The target is a toprim domain-containing protein from Sphingomonadales.

Target sequence: MFSPAEGRLGLAEGIESAMSAYALTGIPTWATLGNERFGLVAIPESVSDLHLFVDHDSGGDPAAERGRDSYLREGRLIQVRRPNSRGTDWNDELQSWLRRKACR

Starting antibody Fv, numbered sequentially along VH and along VL: VH: QVQLVQSGGEVKKPGASVKVSCKASGYTFTSHRISWVRQAPGQGLEWMGWINAAYGMLNYEQKFQGRVTMTTDTSTGTAYMELRSLTSDDTAVYYCARSNSGYGSSYDNRGMDVWGQGTTVTVSS VL: DIQLTQSPDSLAVSLGERATINCKSSQSLLPPGVPFARLAWYQQKPGQPPKLLIYWGDERESGVPDRFSGSGSGTDFTLTISSLQAEDVAVYYCQQYLTYTYTFGGGTKVDIK

Computed backbone of the complex, before any changes:
């Protein structure tokens, strides 16, 4: 279902965050199933545009650093994505938008 | 105020090239993509490609692959589109437009929210 | 590539009446039930650049009048102008941004009957 279309892929810590990132961005997103697994989950060679969807908090910064270091490869762009507000995760961001839509 | 201001219209002969500029202001230039869209007289909109201003990542429509070059100058906040080997079929208004991402230059959660005024390119023998 | 087919090519609607414009995608622009479809609608008046009206299939851009609404999911999308005004005479385009290769519909010209 979430194949890496056009060489792009997202990576998030948990299934909930991965689904939230996908809903918000349209980027197929995989879950690492653990903060420490950022940098360890294998990324297909075909991925040229990698998005690291991390929490906007102190846990997200080290995960982003590991991912950038581990996944670096010629011809690959690695981008770190954080939710808009400090102290939030990607599900918080999604729920904020869903509440806004419900009130409309 | 977010604004995209394009260079002036041009008249070209077949076989020549044209380079159109698009000066952005009022936002962080590297936070959004710039798309180029053209419209021939009486015709619909035709997407040509986009450039990620932060990283220079490009995606050209297949039709223009090999004839188009899109670049940015982040120091001036300016995007450029150069189209080579012009024919009369390239006569069109050329627009630049940005994506309203809210989450950085590669994160496209909206359509193209701000457009330049357009640059008319006329190719005639 | 994702093809977008708009219908009708043109329509004429009396002032104050409903105008309905359809856009059909060759591929789903997200699974049905996901509220963030990657489809936008634009209005273009003569001599002007396009103006964003709707994104996510149904979300109105800031400053767009309430009479404009978007609906649909999957492959079938609709732009509705609930009460056509004189200033709404324009060509309307749908556009997908699910993939990195963006595509536009062919446009629908709306006139006053």
């Amino acid at each position: 279902m979430f194949s890496p279309a056009e060489g792009r892929l997202g990576l998030a810590e948990g299934i909930e965050s991965a689904m939230s990132a996908y809903a918000l961005t349209g980027i197929p997103t995989w879950a690492t199933l653990g903060n420490e697994r950022f940098g360890l989950v294998a990324i297909p060679e075909s991925v040229s545009d990698l998005h690291l969807f991390v929490d906007h908090d102190s846990g997200g910064d080290p995960a982003a650093e590991r991912g950038r270091d581990s996944y670096l490869r010629e011809g690959r762009l690695i981008q770190v994505r954080r939710p808009n507000s400090r102290g939030t995760d990607w599900n918080d961001e999604l729920q904020s938008w869903l509440r806004r839509k419900a009130c409309r | 105020q977010v604004q995209l201001v394009q260079s002036g219209g041009e008249v070209k002969k077949p076989g020549a090239s044209v380079k159109v500029s698009c000066k952005a202001s009022g936002y962080t230039f590297t936070s959004h993509r710039i798309s180029w869209v053209r419209q021939a007289p009486g015709q619909g909109l035709e997407w040509m490609g986009w450039i990620n201003a932060a990283y220079g990542m490009l995606n050209y429509e297949q039709k223009f692959q090999g004839r188009v070059t899109m670049t940015t100058d982040t120091s001036t906040g300016t995007a450029y589109m150069e189209l080579r080997s012009l024919t009369s079929d390239d006569t069109a208004v050329y627009y630049c437009a940005r994506s309203n991402s809210g989450y950085g230059s590669s994160y496209d959660n909206r359509g193209m929210d701000v457009w330049g005024q357009g640059t008319t390119v006329t190719v005639s023998s | 590539d994702i093809q977008l087919t708009q219908s009708p090519d043109s329509l004429a609607v009396s002032l104050g009446e409903r105008a309905t414009i359809n856009c059909k995608s060759s591929q789903s622009l997200l699974p049905p039930g996901v509220p963030f479809a990657r489809l936008a609608w634009y209005q273009q008046k003569p001599g002007q650049p396009p103006k964003l009206l709707i994104y996510w299939g149904d979300e109105r851009e800031s400053g767009v009048p309430d009479r404009f609404s978007g609906s649909g999911s999957g492959t079938d999308f609709t732009l509705t102008i609930s009460s056509l005004q004189a200033e709404d005479v324009a060509v309307y385009y749908c556009q997908q941004y699910l993939t990195y290769t963006y595509t536009f519909g062919g446009g629908t010209k709306v006139d006053i009957k």

All structures and binding effects described here are computed estimates that only experiment could confirm.

The first variant was VL P35→V, at a CDR-L1 proline that lay against target K101. The calculation strongly favored it, and it became the working design. The valine formed a backbone hydrogen bond with target A23 and nestled against A23 and L94. Proline lacks an amide hydrogen, so the change probably helped by freeing the backbone while supplying a compact nonpolar side chain.

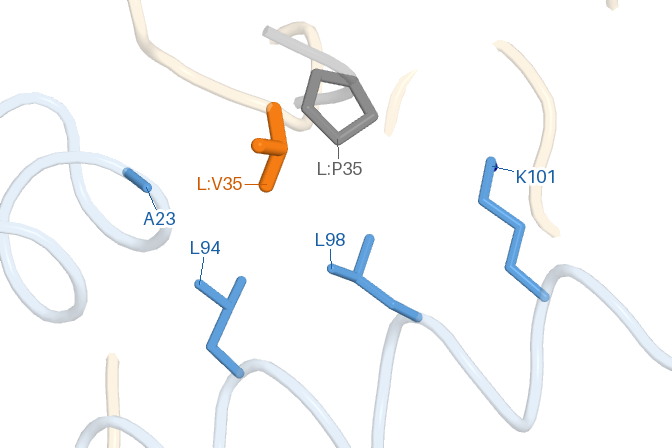
VL P35→V near target A23, L94, L98 and K101, with the old side chain gray, the new one orange and target residues blue. Only one of the repeated predictions is pictured each time, with dashes for its possible hydrogen bonds; the text follows the consensus of the predictions, so the two can differ.

Next came VH Y55→F / VH Y103→R / VL R38→T. In the working design, Y55 hydrogen-bonded to target R68 and rested on L77, Y103 had no steady contact, and R38 bonded to the backbone of target L24 and T25. This combination was disfavored. F55 kept only the L77 contact, R103 grazed target R81, and T38 no longer held the target. The lost hydrogen bonds are a plausible cause, though no single change can be blamed.

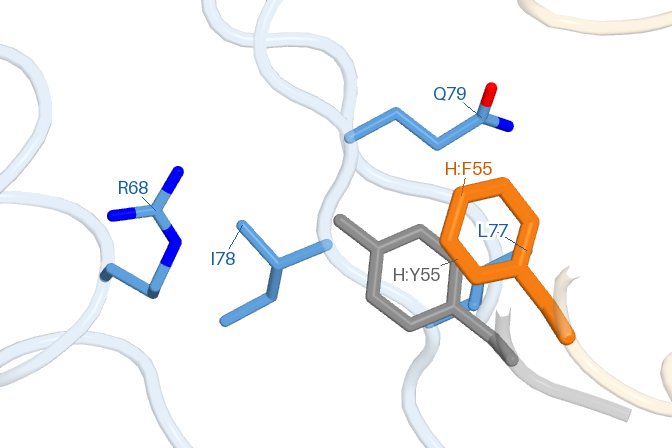
VH Y55→F with target R68, L77, I78 and Q79.

VH N52→K replaced a CDR-H2 asparagine that just brushed target Q79. The calculation disfavored the lysine. It made the same marginal contact, so the contacts leave the result unexplained.

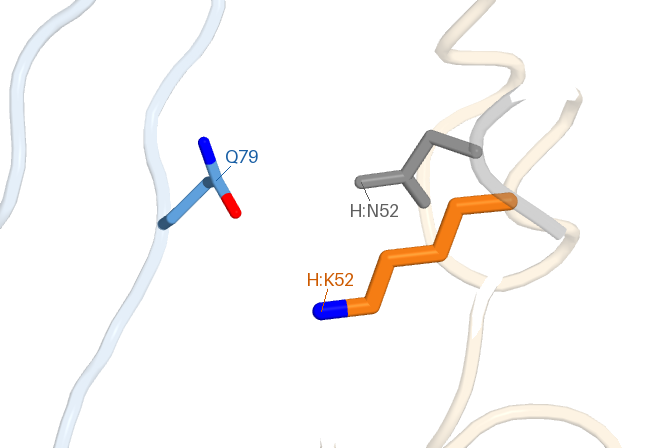
VH N52→K beside target Q79.

In CDR-L3, VL T99→P altered a residue in faint contact with target E6. The variant was disfavored. The proline lay at the edge of target R8, and neighboring VL Y100 lost both its hydrogen bond and its packing with target D49. Constraining the backbone may have pulled that tyrosine out of position.

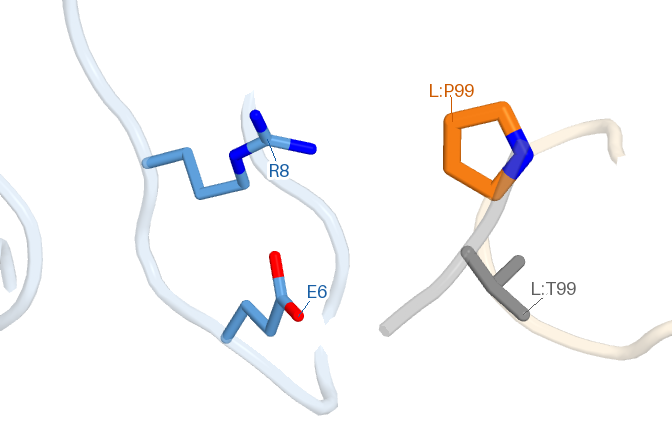
VL T99→P with target E6 and R8.

VH G102→D / VH S105→G / VL F36→M involved two loops. G102 had no steady partner, S105 skimmed target R81 and R82, and F36 lay against target L24, W97 and K101. Favored by the calculation, this set became the working design. D102 formed a salt bridge and a backbone hydrogen bond with R81, G105 bonded backbone to backbone with R82, and M36 retained the W97 contact. An acid and a flexible glycine plausibly suited CDR-H3 to this arginine-bearing stretch, but the three contributions were not separated.

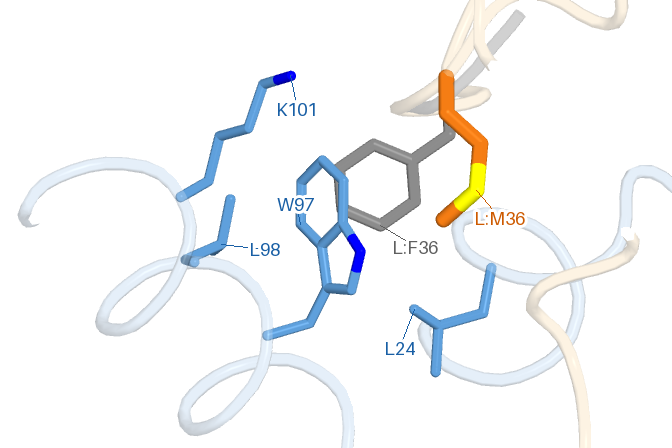
VL F36→M with target L24, W97, L98 and K101.

VL V34→L enlarged a CDR-L1 side chain that sat against target Y22 and G26. The calculation disfavored this change. Leucine kept Y22 but traded G26 for A23, while VL Y100 packed less well with target D49. The shorter, β-branched valine may fit this surface better.

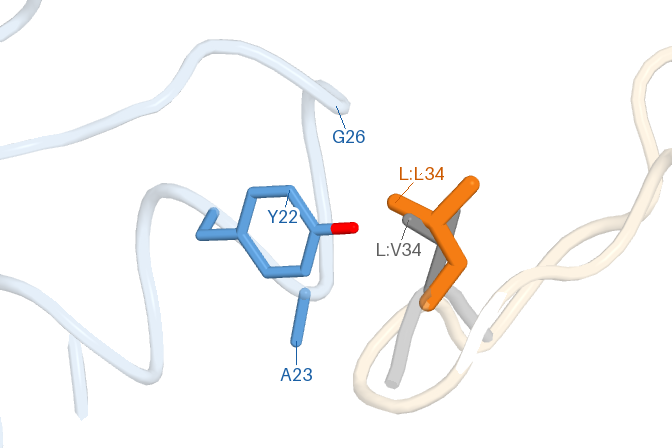
VL V34→L with target Y22, A23 and G26.

The next variant, VH D102→Q / VH G105→W / VL R38→Q, replaced the residues that bonded to target R81, R82 and the L24 backbone, respectively. It too was disfavored. Q102 only approached target L77 and Q79, W105 leaned on R82 and P83 without the backbone bond, and Q38 had no steady contact. The added aromatic surface apparently could not offset the polar interactions lost across the three sites.

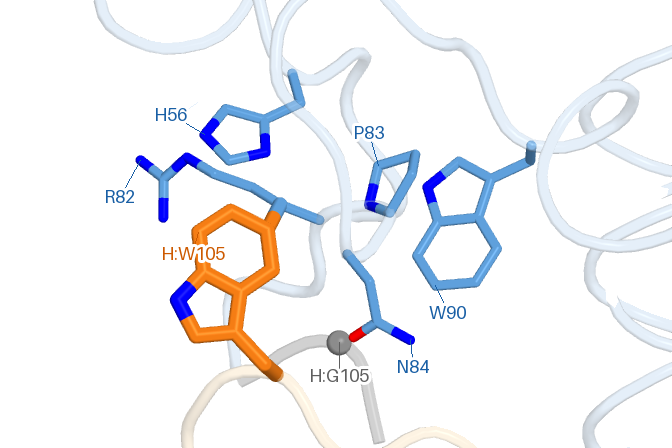
VH G105→W with target H56, R82, P83, N84 and W90.

VH S31→D introduced an acid at a CDR-H1 position with no steady target contact. The calculation favored it, and it was carried into the working design. The aspartate made no steady contact either, but VH Y103 now settled against target N84, W90 and E93, while VH D102 loosened from R81 and VH Y107 lost its hydrogen bond to E93. Any benefit was presumably indirect, through loop arrangement or longer-range attraction to the target's arginines.

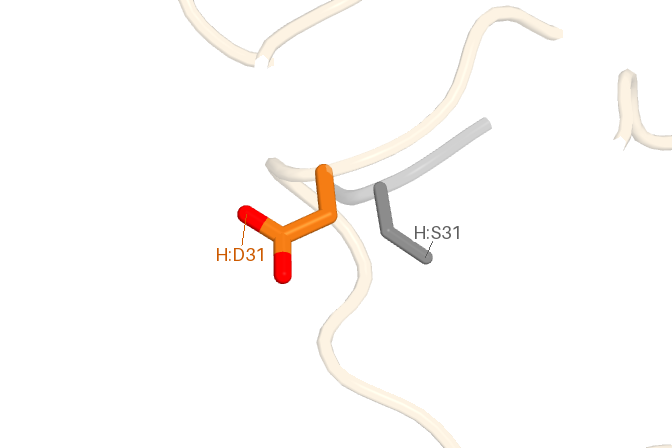
VH S31→D, with no target residue close enough to be drawn.

In VH D102→H / VL P32→W / VL V34→I, the aspartate had by now only a glancing contact with target N84, the proline's backbone bonded to target Y22, and the valine touched Y22 and G26. The calculation strongly disfavored the set. H102 found no partner, W32 kept the backbone bond and reached target F2, and I34 retained valine's contacts. VH Y107 lost its hold on target T25 and R81, suggesting a disturbed CDR-H3, though the responsible change is unknown.

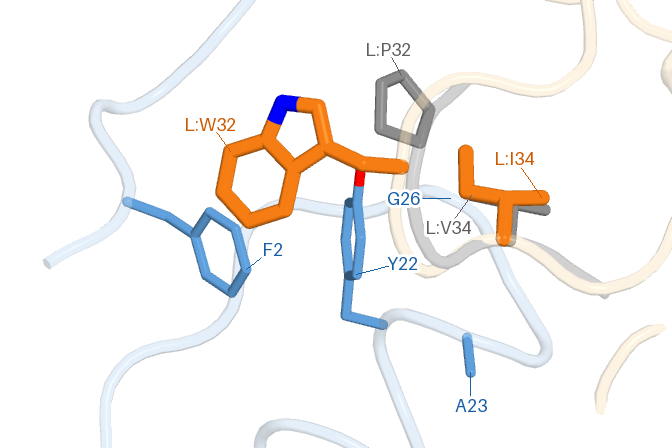
VL V34→I / VL P32→W with target F2, Y22, A23 and G26.

VL Y100→F removed the hydroxyl from a tyrosine that lay against target R8 and D49, hydrogen-bonded to D49, and bonded through its backbone to E6. The result was disfavored. Phenylalanine preserved the packing and the backbone bond, but not the hydrogen bond to D49. This close comparison suggests that the hydroxyl itself contributes to predicted binding.

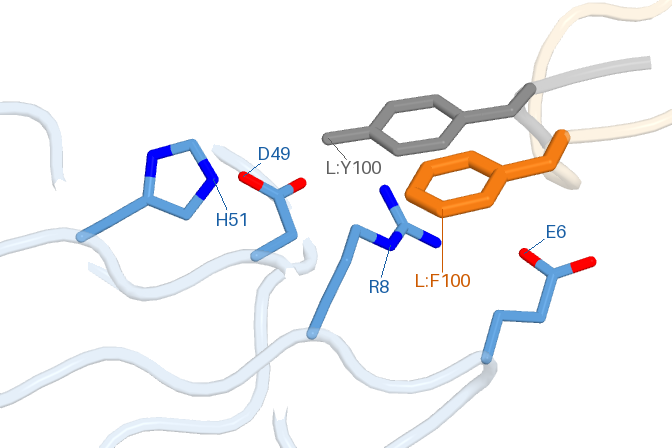
VL Y100→F with target E6, R8, D49 and H51.

VH M57→E placed a charge where a CDR-H2 methionine had touched target D49 and L77. The calculation disfavored the glutamate. It hydrogen-bonded to target S48 but gave up both earlier contacts, and CDR-H3 lost interactions with target T25, R81 and W90. A carboxylate is probably a poor match for a site between a leucine and another acid.

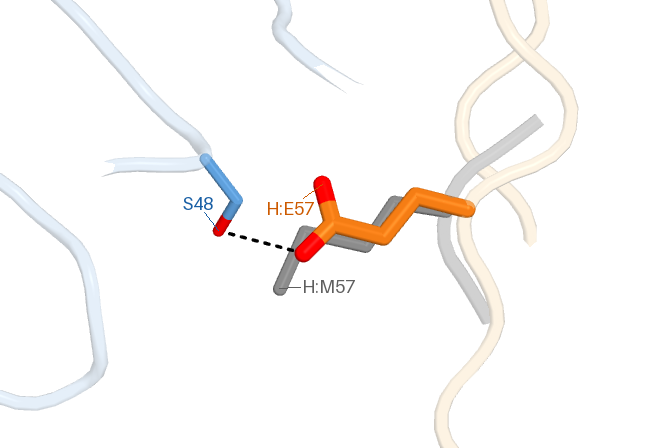
VH M57→E near target S48, with the old binder laid onto the new pose.

VH Y103→I exchanged the ring lying against target L24, N84, W90 and E93 for a smaller aliphatic group. This was disfavored as well. Isoleucine made only slight contact with target R81, the binder shifted its pose, and VH Y107 came away from target T25. A broad aromatic side chain seems better able to span this patch.

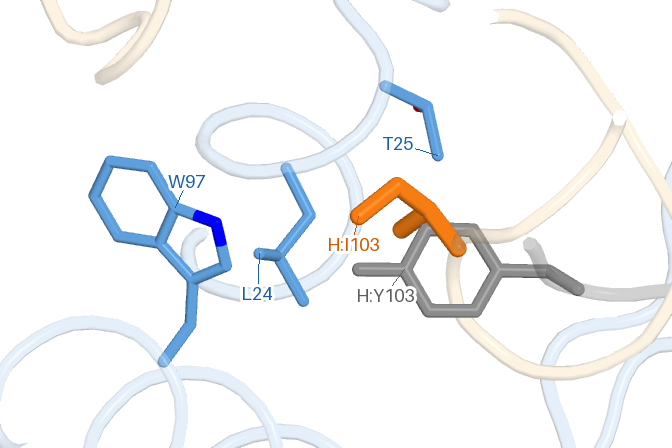
VH Y103→I with target L24, T25 and W97, the old binder laid onto the new pose.

VL V35→S altered the valine that now touched target A23, L24, L94 and W97 and bonded to the A23 backbone. Serine was strongly disfavored by the calculation. It kept the backbone bond and the A23 contact but lost the leucines and the tryptophan. The backbone bond alone therefore appears insufficient, and much of valine's value probably comes from filling this hydrophobic site.

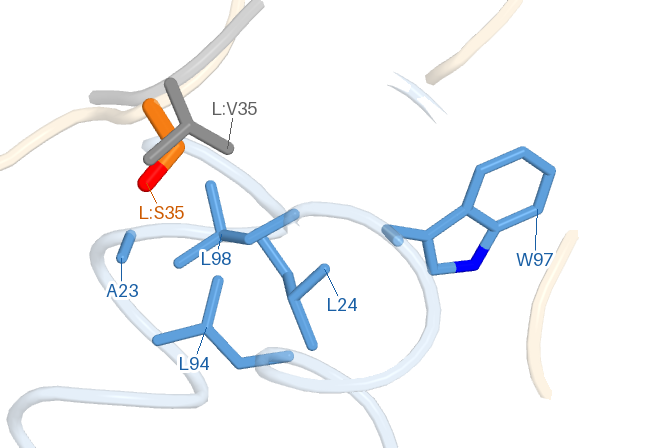
VL V35→S with target A23, L24, L94, W97 and L98.

VL G33→I / VL R38→T / VL Y100→I combined changes at a glycine skirting target Y22 and A23, the arginine holding L24 and T25, and the tyrosine engaging E6, R8 and D49. The calculation strongly disfavored this variant. I33 gained packing with Y22, but T38 scarcely reached T25, I100 kept only a D49 contact, and the pose shifted. Losing two polar anchors together is a likely explanation, although the glycine change may also have contributed.

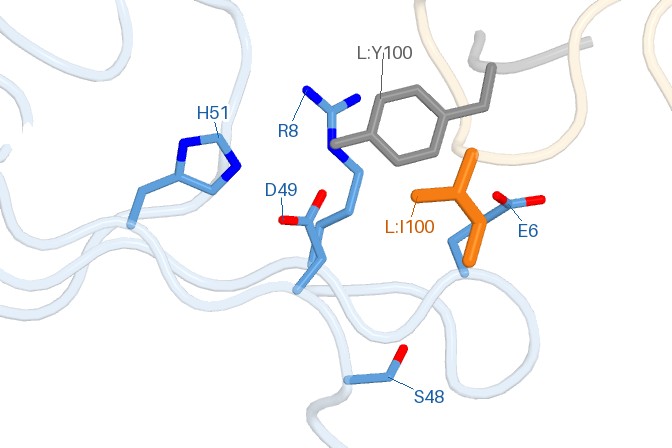
VL Y100→I with target E6, R8, S48, D49 and H51.

VL V34→L was then tried in the working design containing VH D31, where the valine still met target Y22 and G26. This time it was strongly disfavored. Leucine kept both contacts and added A23, yet VH Y103 lost target N84, W90 and E93, and VH Y107 took over the latter two. The extra bulk may have altered how both chains sat on the target, outweighing the local gain.

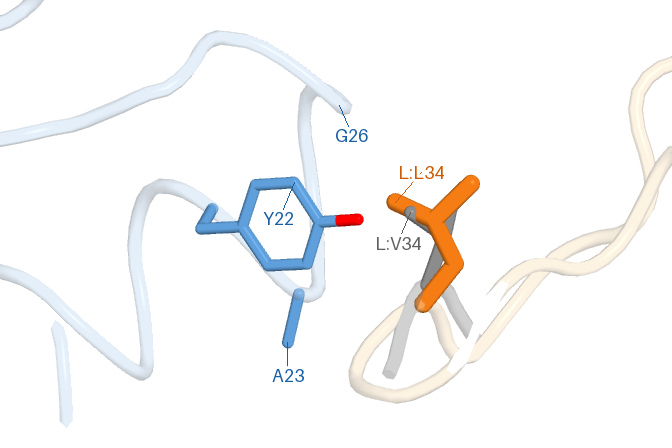
VL V34→L in the VH D31 background, with target Y22, A23 and G26.

VL Y100→K put a positive charge in place of the ring that engaged target E6, R8 and D49. The calculation disfavored it. Despite the nearby acids, lysine formed no salt bridge and only brushed E6. A flexible chain probably cannot reproduce the ring's packing and positioned hydroxyl, and target R8 may repel it.

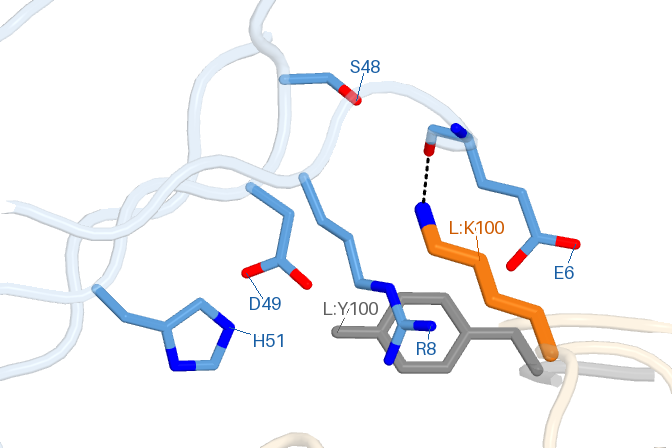
VL Y100→K with target E6, R8, S48, D49 and H51.

VL R38→L changed, on its own, the arginine that bonded to the target L24 backbone and lay along T25. The variant was disfavored. Leucine lost the bond and hardly touched T25, and VH Y103 again left target N84, W90 and E93. Together with the threonine and glutamine variants, this suggests a need for both arginine's reach and its hydrogen-bond donors.

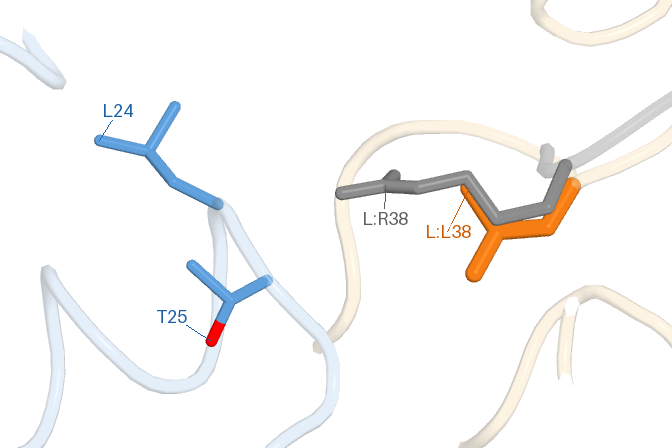
VL R38→L with target L24 and T25.

The best design overall carried VH S31→D / VH G102→D / VH S105→G / VL P35→V / VL F36→M. The calculation strongly favored it over the starting antibody and predicted its interface with confidence.

Final sequences: VH: QVQLVQSGGEVKKPGASVKVSCKASGYTFTDHRISWVRQAPGQGLEWMGWINAAYGMLNYEQKFQGRVTMTTDTSTGTAYMELRSLTSDDTAVYYCARSNSDYGGSYDNRGMDVWGQGTTVTVSS VL: DIQLTQSPDSLAVSLGERATINCKSSQSLLPPGVVMARLAWYQQKPGQPPKLLIYWGDERESGVPDRFSGSGSGTDFTLTISSLQAEDVAVYYCQQYLTYTYTFGGGTKVDIK

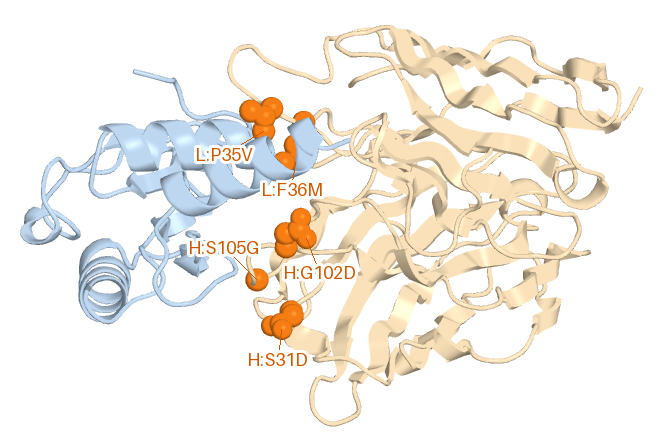
The final complex, with the target pale blue, the binder pale orange and side chains that differ from the start as orange spheres.

For this target, the predictions favor a compact hydrophobic side chain at VL 35, filling the site formed by target A23, L24, L94 and W97 while its backbone bonds to A23. They prefer valine at VL 34 against target Y22 and G26, arginine at VL 38 to reach the L24 backbone, and tyrosine at VL 100 to cover R8 and hydrogen-bond to D49. In VH, they favor an aromatic ring at 103 beside target W90, methionine over an acid at 57, and aspartate at the noncontacting position 31. VH D102, VH G105 and VL M36 were favored only as a group.

Other modelled contacts were never tested individually: VH Y55 with target L77 and Q79, VH Y107 with T25 and R81, VL W56 with W97, and the salt bridges from VL D58 and E59 to K101 and R104. The calculations argue against proline or serine at VL 35, extra bulk at VL 34, proline at VL 99, lysine at VH 52, and trading the hydrogen bonds of VL R38 or VL Y100 for nonpolar contact.